# Designing a minibinder for the RNA polymerase subunit sigma of Corynebacterium heidelbergense

Target sequence: MPATSPIESRARELLRGMAGTTGNDAVAYFEQLYDLLQARVHGLSLRVIRDPDLAQESAQEAWLLVWDRAGSYDPRRGSAVAWIVSVAHARAVDVVRHNEALRARQSAAGRRDLVLSPQTPPELQQERSERHAVALCLGALSDKQREAILLSYYEGLTQRQVAQRVGAGLPAVKSRIRDGLTALRRCLDQ

Starting binder: MSEEFREELEDYADILEYHELNDNPQGAVEAISFVVARKTVTPELKEILRKYLPKIQEVEDDDEEVREVIKELIEKMKELLNS

All structures and binding outcomes here are predictions from computed models, not measurements.

## The first helix and its neighbors

Is the Y18W, E30N, A37L variant predicted to bind more poorly than the starting binder, our working design? Yes, so the working design stands. Binder Tyr18 rests on target Ala82, Trp83 and Ser86, and tryptophan also reaches Tyr73, Arg77 and Gly78. However, Asn30 replaces Glu30's salt bridge to target Arg97 with a hydrogen bond, and Leu37 makes no lasting contact. The binder shifts, and its salt bridge to target Arg47 passes from Glu7 to Glu8. These changes may outweigh the broader packing.

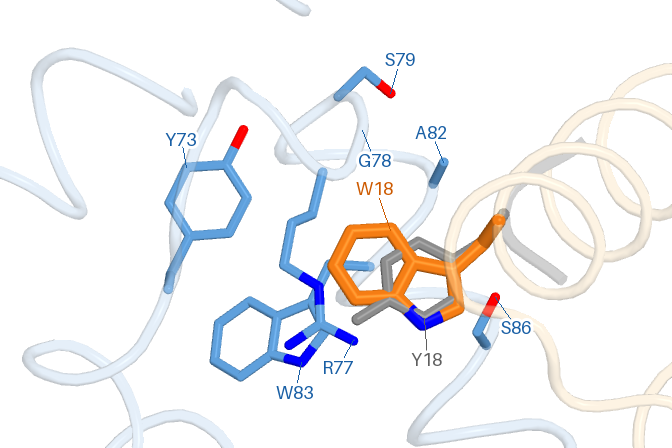
Y18W beside target Tyr73, Arg77, Trp83 and Ser86, with the old side chain gray, the new one orange and target residues blue. Each close-up shows one of several predicted models, with close polar atoms joined by dashes; only those that persist from model to model count as bonds in the text.

Should E10A, Y18K, N22H count as a downgrade? Yes, a large predicted one, and we discard it. The complex cannot be modeled reliably, so only the old contacts guide us. Binder Asn22 hydrogen-bonds to the backbone of target Arg77, and Glu10 makes a backbone hydrogen bond with target Arg40. Lysine at 18 plausibly hurts by replacing a packed ring with a positive charge on an arginine-rich face.

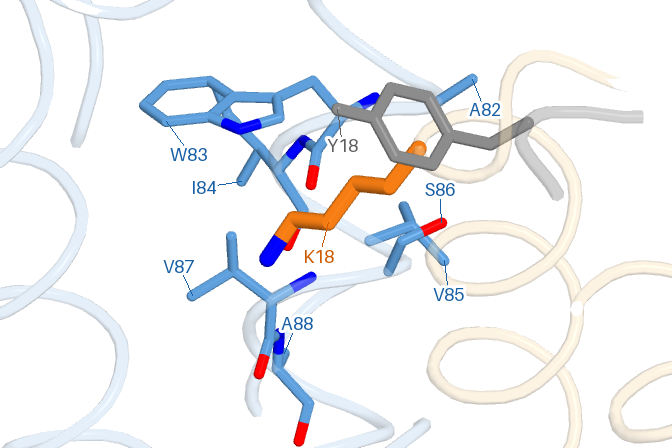
Y18K, overlaid on the earlier pose, near target Ala82, Trp83 and Ser86.

Are E8Q, D14F, Y18Q likely to make the binder stickier? No, predicted binding falls sharply, with no dependable placement, and none is kept. Phenylalanine cannot reproduce binder Asp14's salt bridge to target Arg40. Glutamine removes both the ring at 18 and the charge of Glu8, which lies against target Arg47.

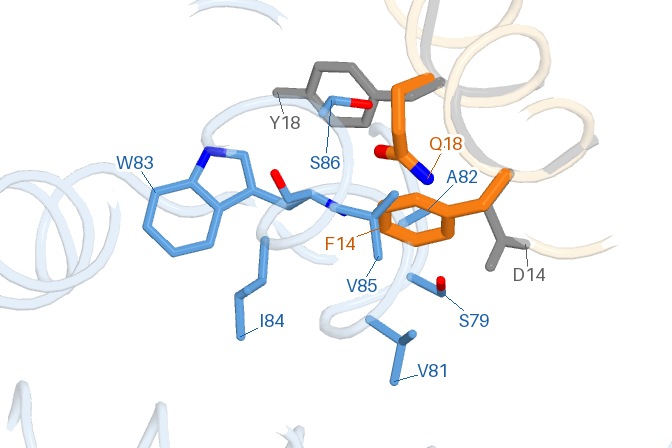
Y18Q and D14F, overlaid on the earlier pose, near target Val81, Ala82 and Trp83.

How do E8I, E10W, Y18I change binding? They severely erode it in the prediction, leaving the binder's position uncertain, and are dropped. Two binder glutamates near target Arg47 and Arg40 become hydrophobic. Isoleucine at 18 is hydrophobic too, but may lack the flat face needed against target Trp83.

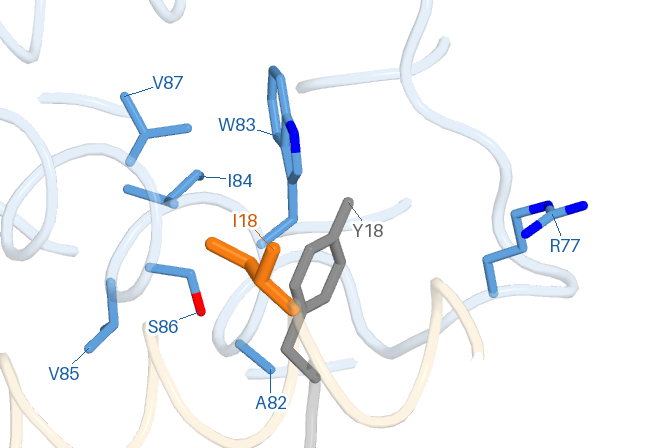
Y18I, overlaid on the earlier pose, near target Ala82, Trp83 and Ser86.

## Around target Val85 and His89

With I15T, L21M, A31L, should we expect improvement? No, expect a steep decline, so the working design stays. Binder Ile15 sits against target Val85 and His89, whereas Thr15 moves from Val85 to Ser86 and hydrogen-bonds to His89. Met21 adds target Gly78 to its Arg77 contact, and Leu31 only grazes His89 and Val93. Binder Tyr12 loses its hydrogen bond to His89 and Glu30 its salt bridge, losses the new contacts apparently cannot offset.

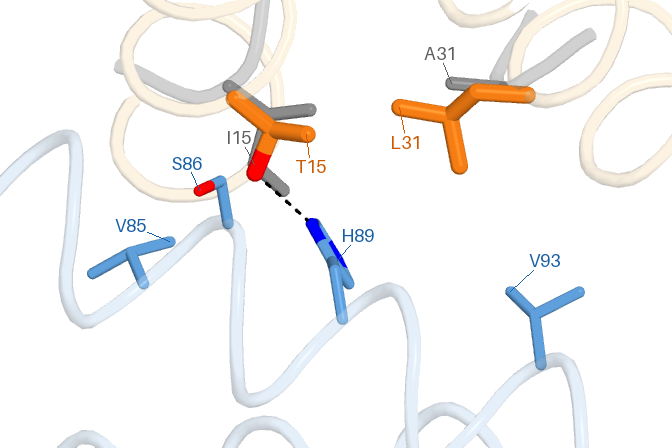
I15T and A31L beside target Val85, Ser86, His89 and Val93.

What happens when the binder carries E7K, E10L, I15L? Predicted binding deteriorates, and we keep none of them. Lysine forfeits binder Glu7's salt bridge to target Arg47 and presents a like charge instead, a plausible cause. Leu15 trades target Val85 for Ser86. Leu10 retains the backbone hydrogen bond with target Arg40, which evidently does not require glutamate.

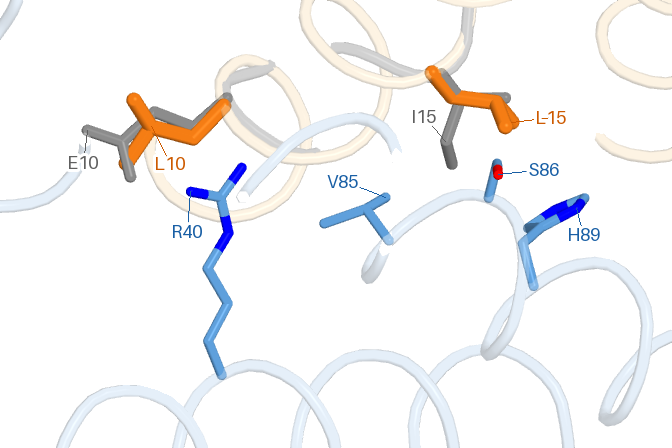
I15L and E10L beside target Arg40, Val85, Ser86 and His89.

Is the I15L, N22T, R38V variant predicted to bind more poorly than the working design? Yes, far more poorly, and it is set aside. No trustworthy arrangement emerges. Beyond reshaping binder position 15, it changes the asparagine bonded to target Arg77's backbone and removes loop residue Arg38, which meets target Val96 and Glu100. The causes cannot be separated.

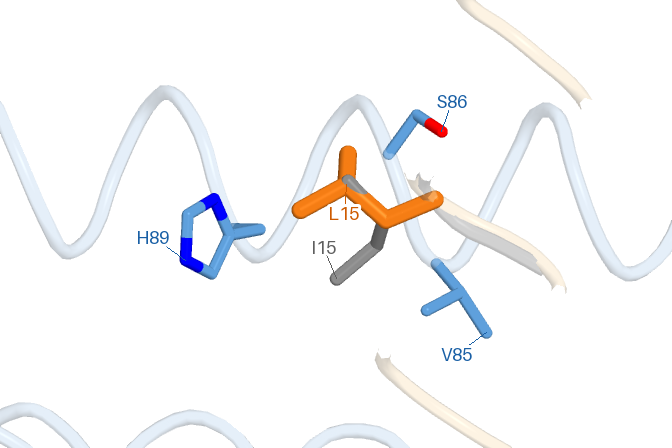
I15L, overlaid on the earlier pose, near target Val85, Ser86 and His89.

Would D11M, I15V, E30K be a step down? Yes, a major one in the prediction, which yields no credible complex, so we move on without them. Binder Asp11 bridges target Arg40 and Arg47, which neutral methionine cannot do. Lys30 reverses the charge facing target Arg97, and Val15 shortens a packing side chain. Poorer charge matching is a reasonable suspect.

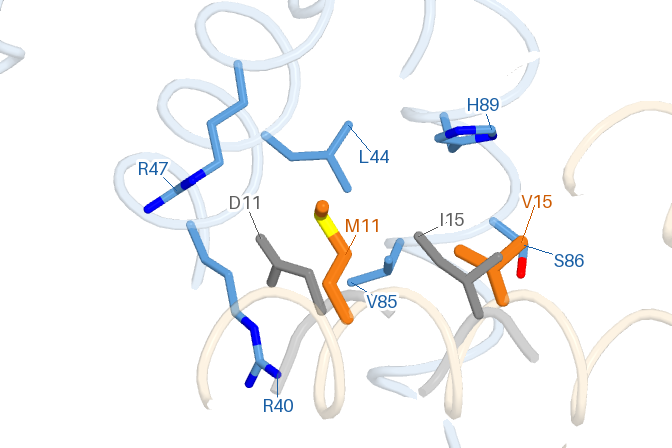
D11M and I15V near target Arg40, Arg47, Val85 and His89.

## The second helix, its loop and the target's arginines

Are I15V, L21G, R38F likely to tighten binding? No, it is predicted to weaken, and the working design remains. Binder Val15 still meets target Val85 and His89, while Gly21 only brushes Arg77. Phe38 keeps target Val96 but cannot pair with Glu100. The binder shifts, and its Thr40 loses a hydrogen bond to target Arg47's backbone. These contacts do not single out a cause.

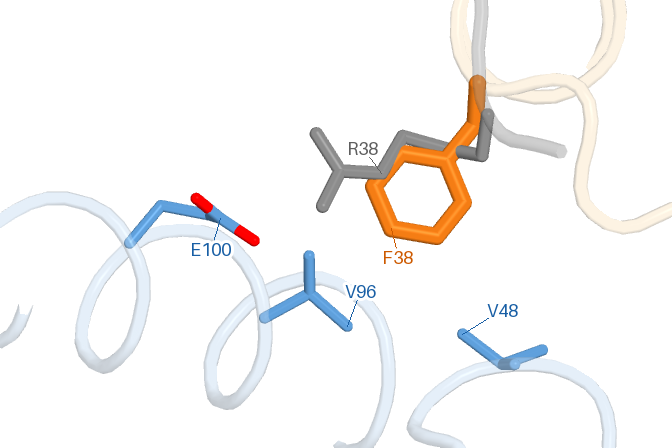
R38F beside target Val48, Val96 and Glu100.

What do D11E, F34W, K39Y do to binding? They greatly reduce it in the model, without a reliable fit, and are rejected. Glu11 keeps its charge, but the extra length may misplace it between target Arg40 and Arg47. Tryptophan may crowd target Val48, Val93 and Val96, where binder Phe34 nestles. Binder Lys39 has no stable contact to lose.

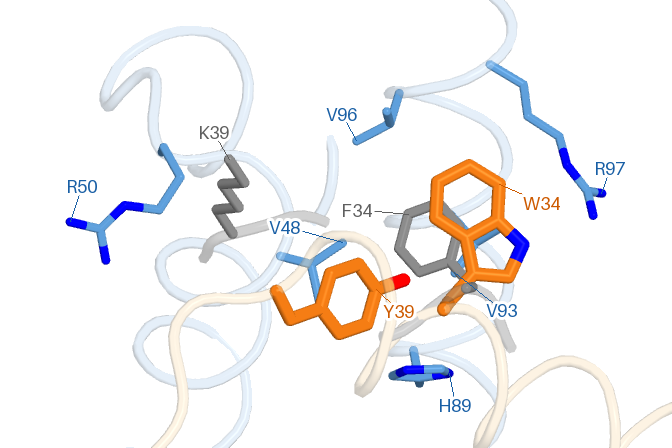
F34W and K39Y near target Val48, Arg50, Val93 and Val96.

If we introduce D14E, E30A, T40V, should the binder improve? No, expect a large decline, so they are not adopted. The binding geometry is unresolved. Glu14 lengthens the acid paired with target Arg40, Ala30 removes the acid paired with Arg97, and Val40 removes the hydroxyl from a binder loop residue beside target Arg47 and Arg50. Any of these could matter.

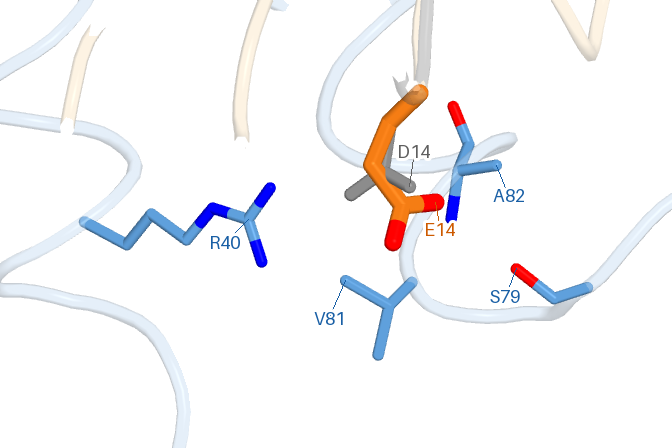
D14E, overlaid on the earlier pose, near target Arg40, Val81 and Ala82.

What follows from D11W, I15Q, N22Y? Predicted binding deteriorates badly, with no convincing placement, and nothing carries forward. Bulky rings replace binder Asp11 and Asn22, small polar partners of target arginines. Glutamine also brings a polar group to hydrophobic target Val85, probably a poor match.

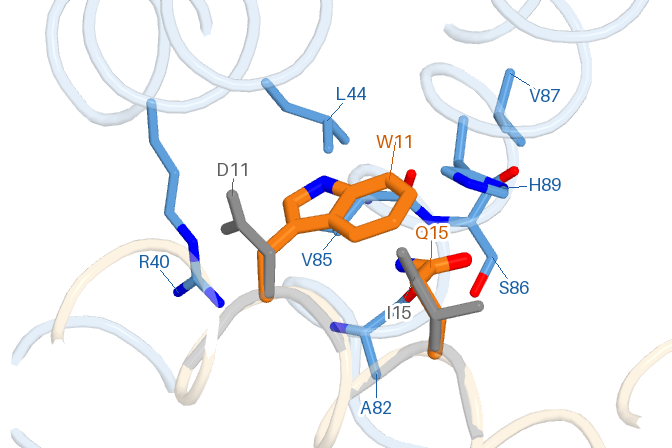
D11W and I15Q, overlaid on the earlier pose, near target Arg40, Leu44, Val85 and His89.

Is the E10D, D11W, Y18K variant expected to bind more weakly than the working design? Yes, much more weakly, and we leave it behind. The model cannot place it with confidence. Asp10 preserves a negative charge near target Arg40, but apparently cannot compensate for losing both binder Asp11's salt bridges and Tyr18's ring.

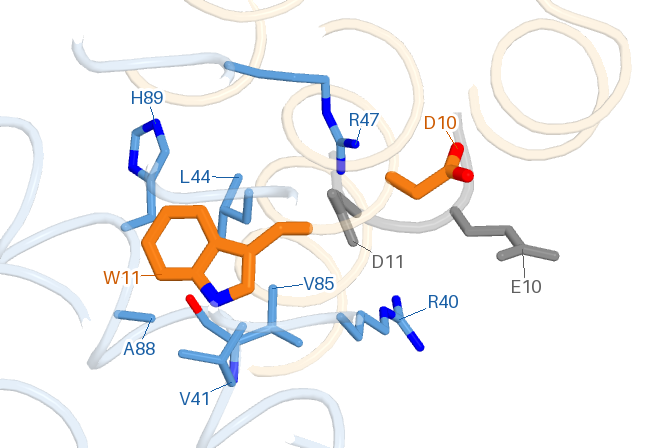
D11W and E10D, overlaid on the earlier pose, near target Arg40, Leu44 and Arg47.

Should we regard E10Y, E30Y, K39Y as a downgrade? Yes, a large predicted one with an uncertain structure, so the working design holds. Tyrosine can stack against arginine, but it cannot supply the salt bridge that binder Glu30 makes with target Arg97. That loss, with less negative charge near target Arg40, may explain the result.

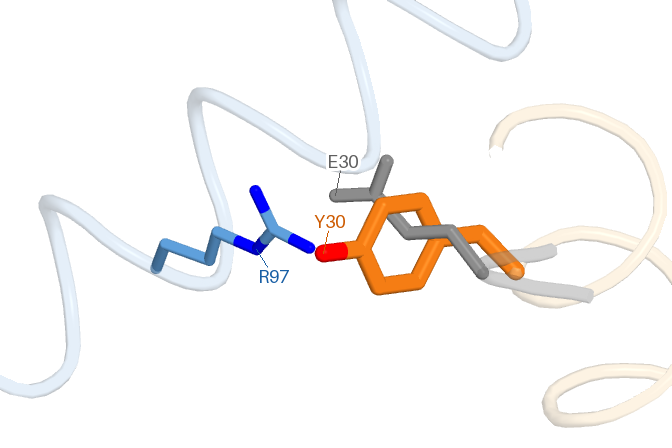
E30Y near target Arg97.

## Around target Arg77, Trp83 and Arg50

Are Y18I, N22Y, F34V likely to make the binder stickier? No, it is predicted to be far less sticky, with no well-defined complex, and they are discarded. Smaller branched side chains replace the binder's rings against target Trp83 and the valine patch, probably leaving gaps. Tyr22 also removes the asparagine bonded to target Arg77's backbone.

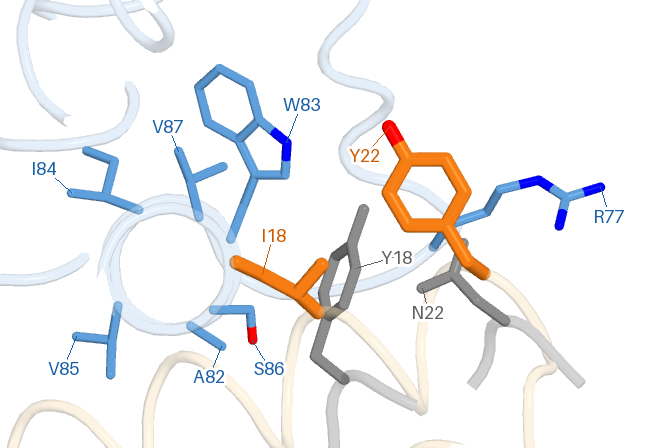
Y18I and N22Y, overlaid on the earlier pose, near target Arg77, Trp83 and Ser86.

How do I15V, L21I, N22H affect binding? They erode it in the prediction and are not retained. Binder Val15 keeps target His89 but loses Val85. Ile21 meets target Arg77 and Gly78, while His22 gives up the hydrogen bond and scarcely reaches Arg77. Binder Glu30's salt bridge also disappears, so several small losses may add up.

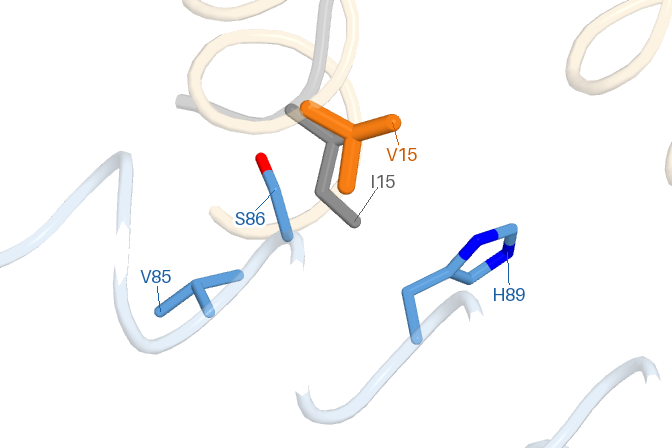
I15V beside target Val85, Ser86 and His89.

With Y18W, Q26E, P54D, should we expect improvement? Yes, improvement is predicted, and this variant becomes the working design. Binder Trp18 keeps tyrosine's contacts and again extends to target Tyr73, Arg77 and Gly78, this time with Glu30 in place. Positions 26 and 54 make no lasting target contact before or after. The larger ring is a likely contributor, but the added acids could also help against this positive face.

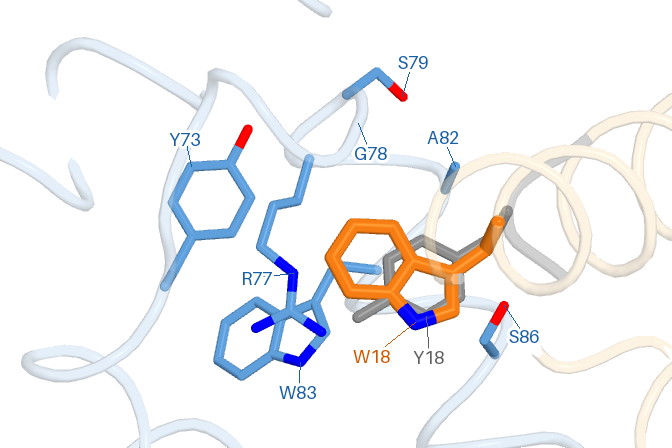
Y18W beside target Tyr73, Arg77, Gly78, Ala82, Trp83 and Ser86.

What happens when this working design gains L21A, A31S, T40D? Predicted binding improves, and all three are kept. Binder Thr40 simply leans on target Arg50, whereas Asp40 adds a salt bridge and a backbone hydrogen bond. Binder Glu4 also pairs with Arg50. Ala21 gives up most of leucine's contact with target Arg77, and Ser31, like alanine, only skims His89. Binder Arg38 gains target Val48 but loses its Glu100 salt bridge. Better pairing with Arg50 plausibly drives the gain, though no mutation is tested alone.

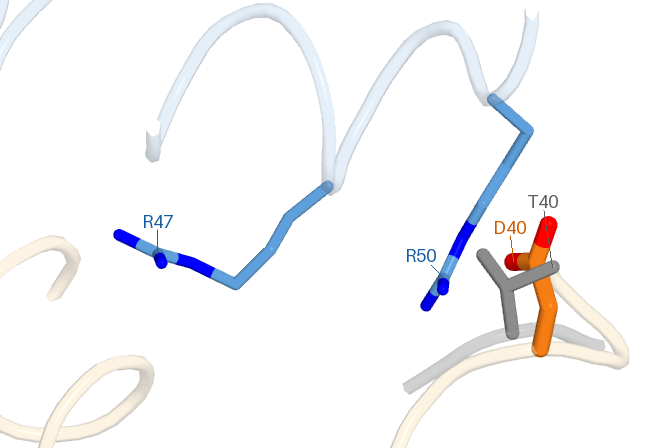
T40D beside target Arg47 and Arg50.

## What this target wants

The best design carries Y18W, L21A, Q26E, A31S, T40D and P54D. It has a confidently modeled interface and is predicted to bind far better than the starting binder.

Final binder: MSEEFREELEDYADILEWHEANDNPEGAVESISFVVARKDVTPELKEILRKYLDKIQEVEDDDEEVREVIKELIEKMKELLNS

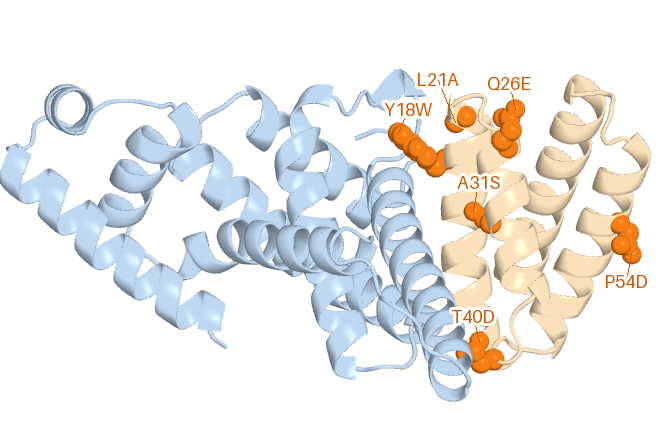
The whole final complex, with the target pale blue, the binder pale orange and side chains that differ from the start as orange spheres.

The predictions favor acidic binder residues facing the target's arginines: Asp11 between Arg40 and Arg47, Asp14 at Arg40, Glu7 at Arg47, Glu30 at Arg97, and Glu4 and Asp40 at Arg50.

They also favor well-fitted packing, with binder Trp18 across the patch around target Trp83, Phe34 on the valines, and Ile15 against Val85 and His89. Binder Tyr12 and Asn22 add hydrogen bonds to target His89 and the Arg77 backbone. Position 21 tolerates a small side chain.

Because mutations always come in groups, the warnings are inferences. The predictions argue against neutralizing or reversing the salt-bridging acids, lengthening Asp11 or Asp14, putting a nonaromatic residue at 18, or replacing Ile15, Asn22 or Phe34.